Engineer: The target is an antibiotic biosynthesis monooxygenase from Roseobacteraceae, and the binder is a nanobody.

Target sequence: MQDTTQNHVMETVLFKLKDGVTTDAFLKAAEASVTYVENCSGFISRRLSGAAGTQWVETIEWASLADAEAASAGLAAAEGIGDFLAAVDETSVAMHHTQVQLSLR

Starting design: EVQLVESGGGLVQPGGSLRLSCAASGGTSSIGAIGWFRQAPGKEREFVAAIARRSGDTAYADSVKGRFTISADNSKNTAYLQMNSLKPEDTAVYYCAKVEWLGFSDWGQGTLVTVSS

Modelled complex:
């Protein structure tokens, strides 16, 4: 196993959108999150998948758990983020941090 | 299961100071970040400040930058919000919550802060 993933953490966030939020509207609102996340310390990669009316899944790989936690603390104050946060049904959110044990690519 | 309890609210005059506490109990090792939020009468709950417990990194809403300071004492599982130069518009019920990336959970009961001349 390669050393480069030691301490890397996968952040998996499961959520649903509020009623009436379309996929296109959500993805447009998510543009602010792209700028925020790309500039966070320890950011490695991100995938966001889902569709309106279904389960959404976001995975982010971070260099460390501390980096993931710092990013979470700053998100609500990020420039332009209000529409992104408002689109999510906050009661549906579940988040997991797991250590990366195997990485292929 | 995490439980958060706010304390320290009260009546204070404009320009005054107040320190709020958010004490955590239960599965506190699962708390990566704690945030403070407030809700004024007739308004939606709004973000105030957050702190990442492990790194100490902080974030603040623009309306409170320079006046409020969030800190944490991890040995006591407690986050603090020091509020200085208080204004009438800071009047609200203040809540703390566990910060999860796209949401907030384990909300406390709230503590009322009234800033009135």
């Amino acid at each position: 196993m390669q050393d480069t993933t030691q301490n890397h953490v996968m952040e998996t966030v499961l959520f649903k959108l509020k009623d009436g939020v379309t996929t296109d509207a959500f993805l447009k609102a998510a543009e602010a999150s792209v700028t925020y996340v790309e500039n966070c310390s320890g950011f490695i990669s991100r995938r966001l998948s889902g569709a309106a009316g279904t389960q959404w899944v976001e995975t982010i790989e971070w260099a460390s758990l501390a980096d993931a936690e710092a990013a979470s603390a700053g998100l609500a104050a990020a420039e332009g983020i209000g529409d992104f946060l408002a689109a999510v049904d906050e009661t549906s959110v579940a988040m997991h941090h797991t250590q990366v044990q195997l990485s292929l690519r | 299961e995490v439980q958060l309890v706010e304390s320290g609210g009260g009546l204070v005059q404009p320009g005054g100071s107040l320190r709020l506490s958010c004490a955590a109990s239960g599965g506190t090792s699962s708390i990566g970040a704690i945030g403070w939020f407030r809700q004024a009468p007739g308004k939606e709950r709004e973000f105030v400040a957050a702190i990442a417990r492990r790194s100490g990194d902080t974030a603040y809403a623009d309306s409170v930058k320079g006046r409020f300071t969030i800190s944490a004492d991890n040995s006591k599982n407690t986050a603090y919000l020091q509020m200085n130069s208080l204004k009438p518009e800071d009047t609200a019920v203040y809540y703390c919550a566990k910060v999860e990336w796209l949401g907030f959970s384990d909300w406390g009961q709230g503590t009322l802060v009234t800033v009135s001349s």

How does the nanobody sit?

Analyst: All structures and outcomes here are computed predictions, not experimental measurements. Numbering runs sequentially along each chain, without an antibody scheme.

In the binder's CDR3, Trp101 lies among target residues including Val13, Tyr36, Ile60 and Leu75, and hydrogen bonds to Glu58. Its neighbor Leu102 meets the target's Val13, Phe15, Phe84 and Val88. CDR1, CDR2 and framework Phe47 cover a helical stretch of the target from Leu65 to Ala77, where binder Arg54 forms a salt bridge with Glu69.

Engineer: The first step is Gly103Phe in CDR3, where glycine has no consistent contact with the target. What happens?

Analyst: It ranks higher and becomes the working design. Phe103 rests against target Glu90 and Val93, while binder Leu102 trades target Val13 and Val88 for Leu75. The ring probably helps by covering surface that glycine leaves bare.

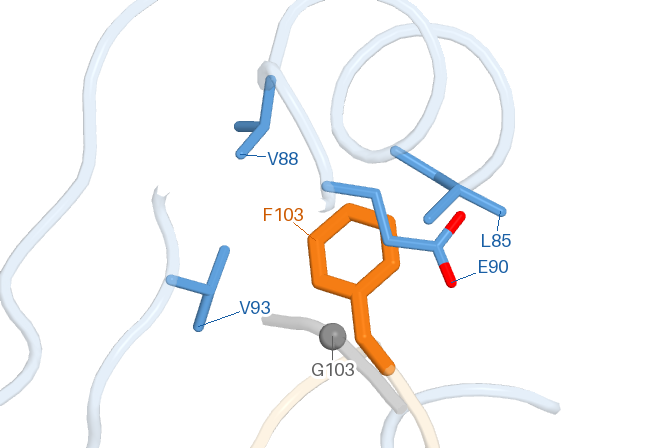
Gly103Phe, with the old residue in gray, the new in orange, and target Leu85, Val88, Glu90 and Val93 in blue. Each close-up shows one of several predicted models, with close polar atoms joined by dashes; the description keeps to bonds found in a majority of the models.

Engineer: Arg54 in CDR2 touches target Leu65 and Ala66 as well as pairing with Glu69. What about Arg54Tyr?

Analyst: That ranks far lower, so arginine stays. No reliable binding pose emerges, leaving no new contacts to interpret. Tyrosine has no positive charge to offer Glu69, which is a plausible cause.

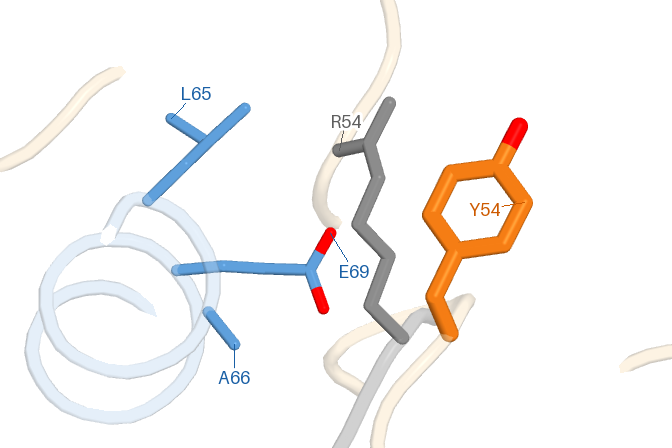
Arg54Tyr beside target Leu65, Ala66 and Glu69.

Engineer: In CDR1, Ala33 sits against target Ala73. How does Ala33Glu fare?

Analyst: It ranks about level and is not kept. Glutamate still touches Ala73 and hydrogen bonds to the backbone of target Leu75. The binder also moves, gaining framework contacts at target Lys18 while its Phe47 and Ala50 lose their helix contacts. The gains and losses may cancel.

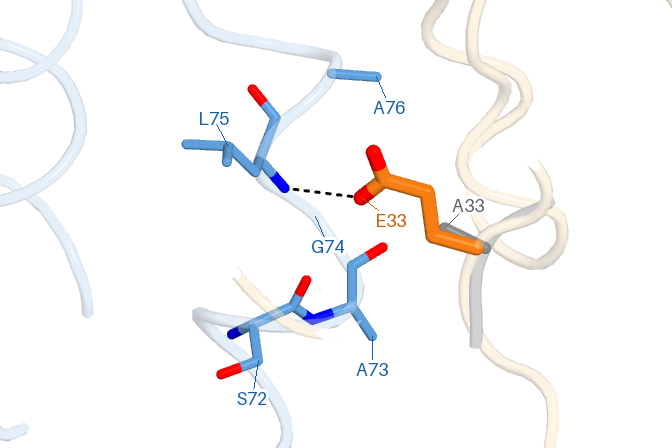
Ala33Glu near target Ala73 and Leu75, with the old binder overlaid on the new pose.

Engineer: Phe103Thr replaces the CDR3 ring lying on target Glu90 and Val93. Where does that land?

Analyst: Lower, and phenylalanine is retained. Threonine only grazes target Val93 and Met95, and the binder shifts, losing contacts with target Ala73, Ala76 and Ala77. A short, partly polar side chain seems a poor substitute on this patch.

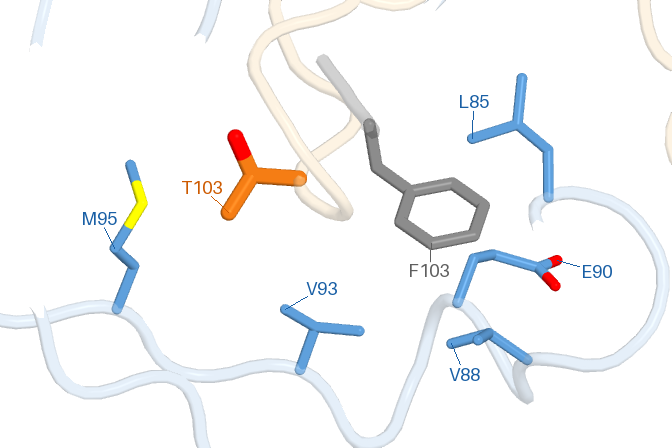
Phe103Thr with target Glu90, Val93 and Met95.

Engineer: And Phe103Pro, replacing that same ring?

Analyst: This also ranks lower and is dropped. Proline finds no lasting contact, and binder Leu102 loses target Leu75. Proline probably lacks the reach, and its constrained backbone may reshape the loop.

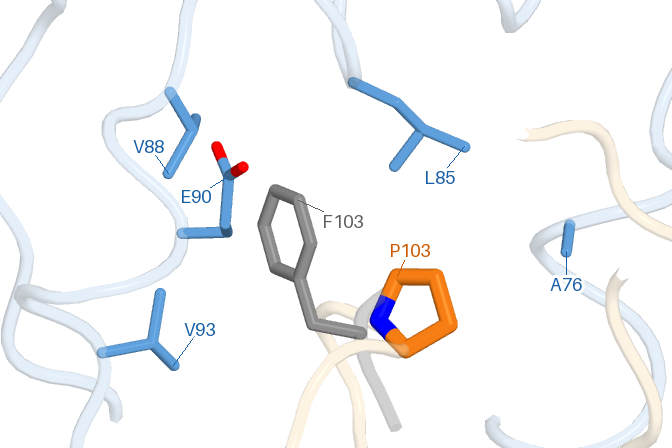
Phe103Pro with target Val88, Glu90 and Val93.

Engineer: Next door, Leu102 now touches target Leu75, Phe84 and Leu85. What does Leu102Glu do?

Analyst: The design ranks far lower, so leucine remains. The binder cannot be placed with confidence. The likely problem is putting a carboxylate among hydrophobic side chains, which cannot replace the water it would have to shed.

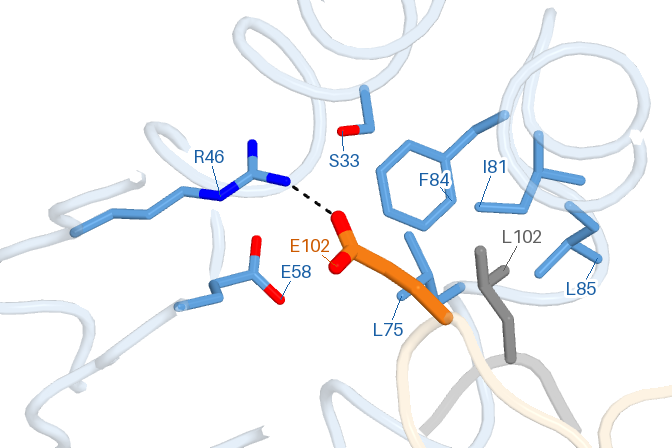
Leu102Glu among target Leu75, Phe84 and Leu85.

Engineer: In the working design, Trp101 of CDR3 contacts target Val13, Phe15, Leu75 and Phe84. How does Trp101Tyr compare?

Analyst: The ranking is essentially unchanged, and tryptophan stays. Tyrosine fits against target Val13, Glu58, Ile60, Leu75 and Met95, with a hydrogen bond to Glu58 and a backbone hydrogen bond to Ser72. The pocket apparently accepts either aromatic residue, each combining a broad face with a hydrogen bond donor.

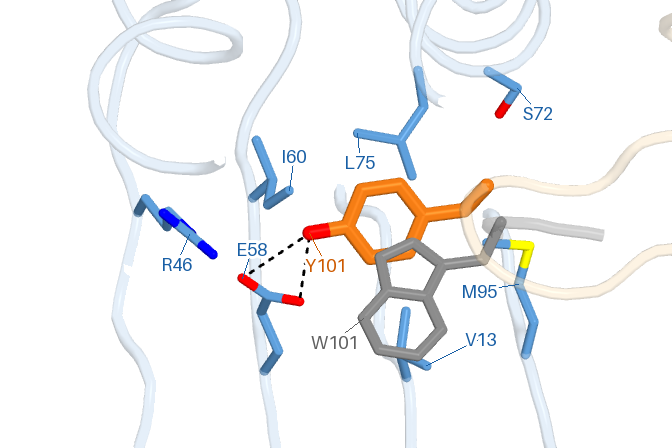
Trp101Tyr amid target Val13, Glu58, Ile60, Ser72 and Leu75.

Engineer: Arg54Pro changes the CDR2 residue that meets target Leu65, Ala66 and Glu69. What is the result?

Analyst: It ranks lower and is set aside. Proline makes no sustained contact, and the binder settles differently, with its Ala50 moving from target Ala73 to Ala76. Both replacements at this position remove the positive charge, which suggests that the salt bridge matters.

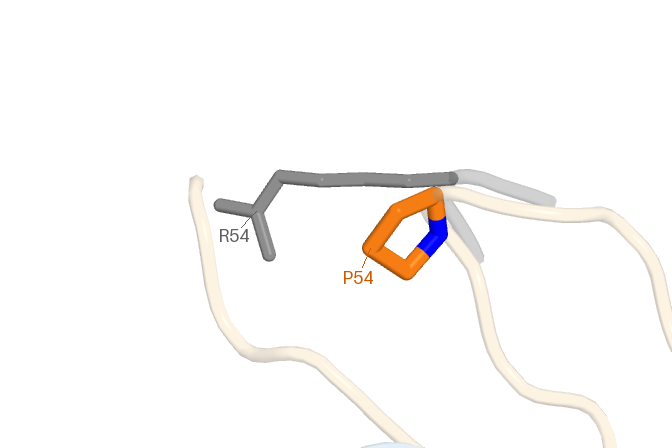
Arg54Pro, with the old binder overlaid on the new pose and no target residue near enough to draw.

Engineer: What about Ala33Val, at the CDR1 alanine resting on target Ala73?

Analyst: Valine ranks higher and joins Phe103 in the working design. It keeps Ala73 and also reaches target Glu69, although binder Val99 loses target Ser72. A little more nonpolar bulk probably fills space along the helix without the repositioning seen with glutamate.

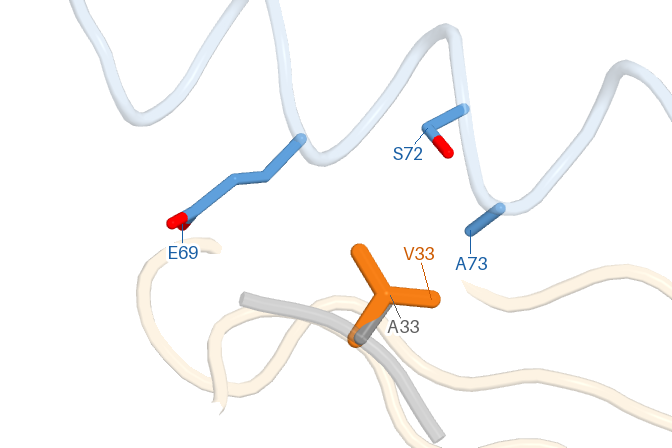
Ala33Val against target Glu69, Ser72 and Ala73.

Engineer: Its CDR1 neighbor Gly32 only brushes target Glu69. How does Gly32Met do?

Analyst: It ranks lower, so glycine is kept. Methionine reaches target Leu65, Glu69 and His97, and CDR3 gains contacts too, but binder Arg54 loses Leu65. The added side chain may crowd the arginine, or the loop may need glycine's flexibility. Extra contacts alone do not ensure stronger predicted binding.

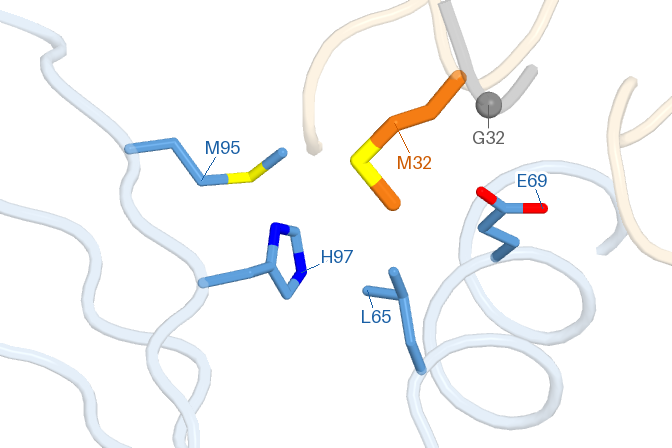
Gly32Met near target Leu65, Glu69 and His97.

Engineer: Back in CDR3, Phe103 currently lies across target Val88, Glu90 and Val93. What comes of Phe103Leu?

Analyst: A higher rank, and Leu103 is carried forward. Of those partners it keeps only Val93, so the contacts do not explain the gain. Taken with glycine, threonine and proline, the results suggest that a sizeable hydrophobic side chain suits this position, with leucine perhaps easier to accommodate than a ring.

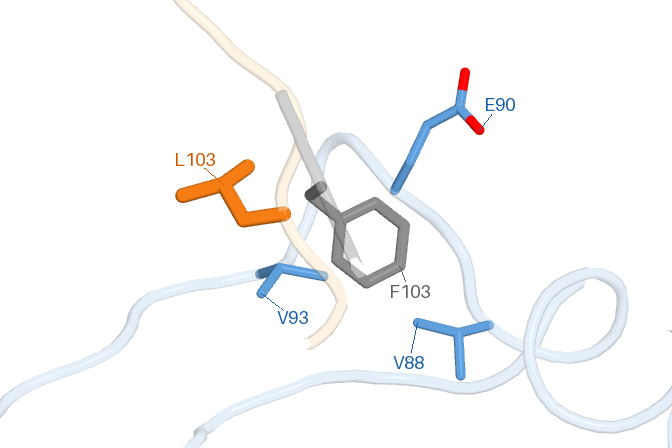
Phe103Leu beside target Val88, Glu90 and Val93.

Engineer: Phe104 in CDR3 makes only glancing contact with target Ala76. Does Phe104Tyr change anything?

Analyst: The two rank about equally, and phenylalanine stays. Tyrosine skims Ala76 in the same way, so its hydroxyl appears to find no useful partner.

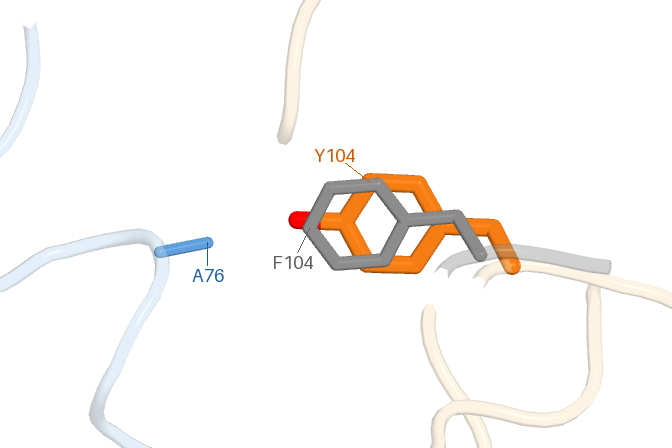
Phe104Tyr near target Ala76.

Engineer: Gly32Leu returns to the CDR1 glycine just within reach of target Glu69. How does it rank?

Analyst: Far lower, and it is discarded. Leucine presses on Glu69 and binder Trp101 gains target Met95, but binder Glu100 loses Met95 and Arg54 again loses target Leu65. Both larger residues disturb the same arginine contact, supporting the idea that there is little room here.

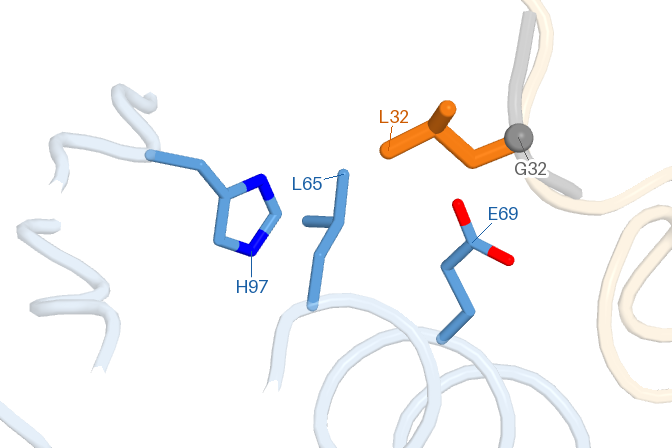
Gly32Leu with target Leu65, Glu69 and His97.

Engineer: Glu100 in CDR3 leans on target Met95. What happens with Glu100Gly?

Analyst: This step ranks far higher, and Gly100 enters the working design. Glycine has only faint contact with target Ser72 and Met95, while binder Leu103 now reaches Met95. Removing glutamate may spare the cost of holding a charge beside a largely hydrophobic pocket, or glycine may let the loop seat better. This mutation cannot separate the two.

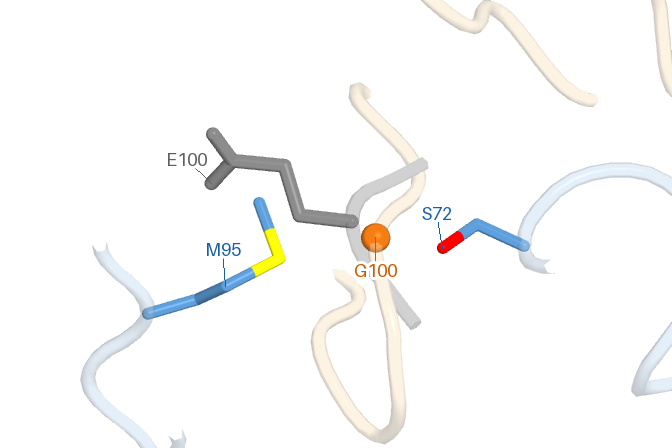
Glu100Gly beside target Ser72 and Met95.

Engineer: Ser55 in CDR2 lightly touches target Ala66 and Ala70. What about Ser55Asn?

Analyst: It ranks far lower, so serine remains. Asparagine holds no stable contact, and the pose changes. Binder Ala50, Ala52 and Asp57 lose helix contacts, while binder Lys98 picks up target Met95. Serine's small size may help CDR2 lie against the helix, though its own slight contacts do not explain so large a drop.

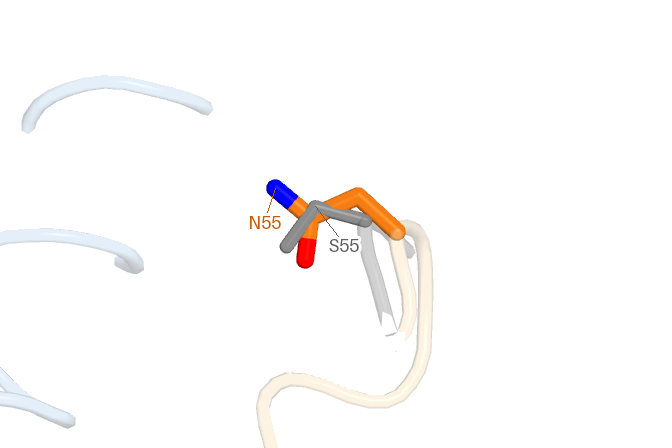
Ser55Asn, with the old binder superimposed on the new pose and no target residue within drawing range.

Engineer: Leu102 of CDR3 now sits among target Val13, Phe15, Phe84 and Val88. How does Leu102Ala fare?

Analyst: Alanine ranks far lower and is not adopted. It reaches only Phe84, probably leaving the hydrophobic pocket underfilled. Together with the glutamate result, this suggests that the position needs both bulk and nonpolar character.

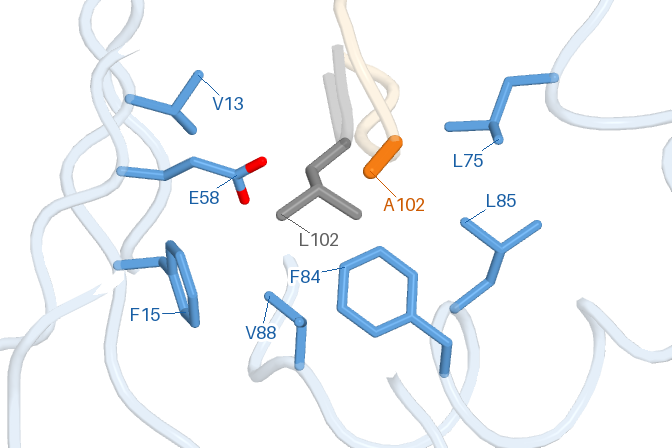
Leu102Ala among target Val13, Phe15, Phe84 and Val88.

Engineer: In the working design, Phe104 of CDR3 now rests on target Leu85 and Glu90. What does Phe104Leu do?

Analyst: The rank hardly moves, and phenylalanine is retained. Leucine merely brushes Glu90, so the ring's packing seems to contribute little.

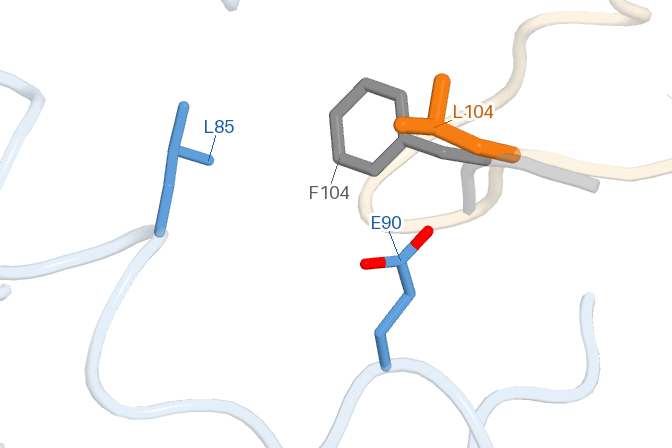
Phe104Leu next to target Leu85 and Glu90.

Engineer: Which design is best overall?

Analyst: The one carrying Ala33Val, Glu100Gly and Gly103Leu, the last reached by way of phenylalanine. It ranks far higher than the start, and its interface is predicted with confidence.

Final design: EVQLVESGGGLVQPGGSLRLSCAASGGTSSIGVIGWFRQAPGKEREFVAAIARRSGDTAYADSVKGRFTISADNSKNTAYLQMNSLKPEDTAVYYCAKVGWLLFSDWGQGTLVTVSS

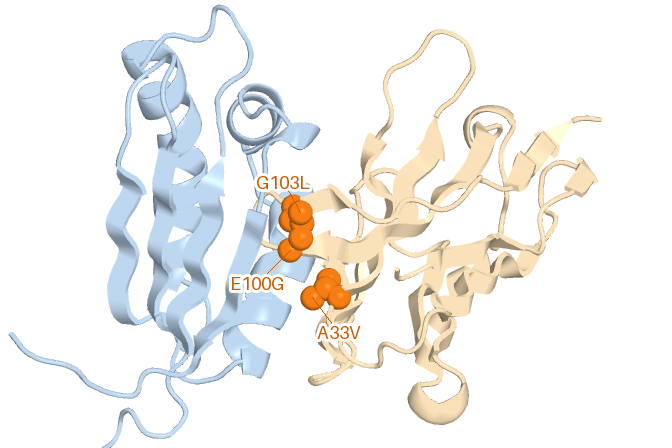
The final complex, with the target in pale blue, the binder in pale orange and the side chains changed from the start as orange spheres.

Engineer: What does this target want from a binder?

Analyst: The predictions favor a hydrophobic CDR3 tip set between the target's strands and helices. Binder position 101 takes an aromatic residue that can hydrogen bond to target Glu58, either tryptophan or tyrosine. Leucine at 102 fills the pocket lined by target Val13, Phe15, Phe84 and Val88, and leucine at 103 covers target Val93 and Met95. Glycine is strongly preferred to glutamate at 100, while 104 tolerates phenylalanine, tyrosine or leucine.

Along the helix, they favor binder Arg54 paired with target Glu69, a compact valine at 33, and small residues at Gly32 and Ser55. The final model also has framework Phe47 on target Ala76 and Ala77, and framework Arg45 and Trp107 at target Glu90, though no step tests these.

The predictions argue against a negative charge or a much smaller side chain at 102, short residues at 103, added bulk at 32, asparagine at 55, and giving up the arginine at 54.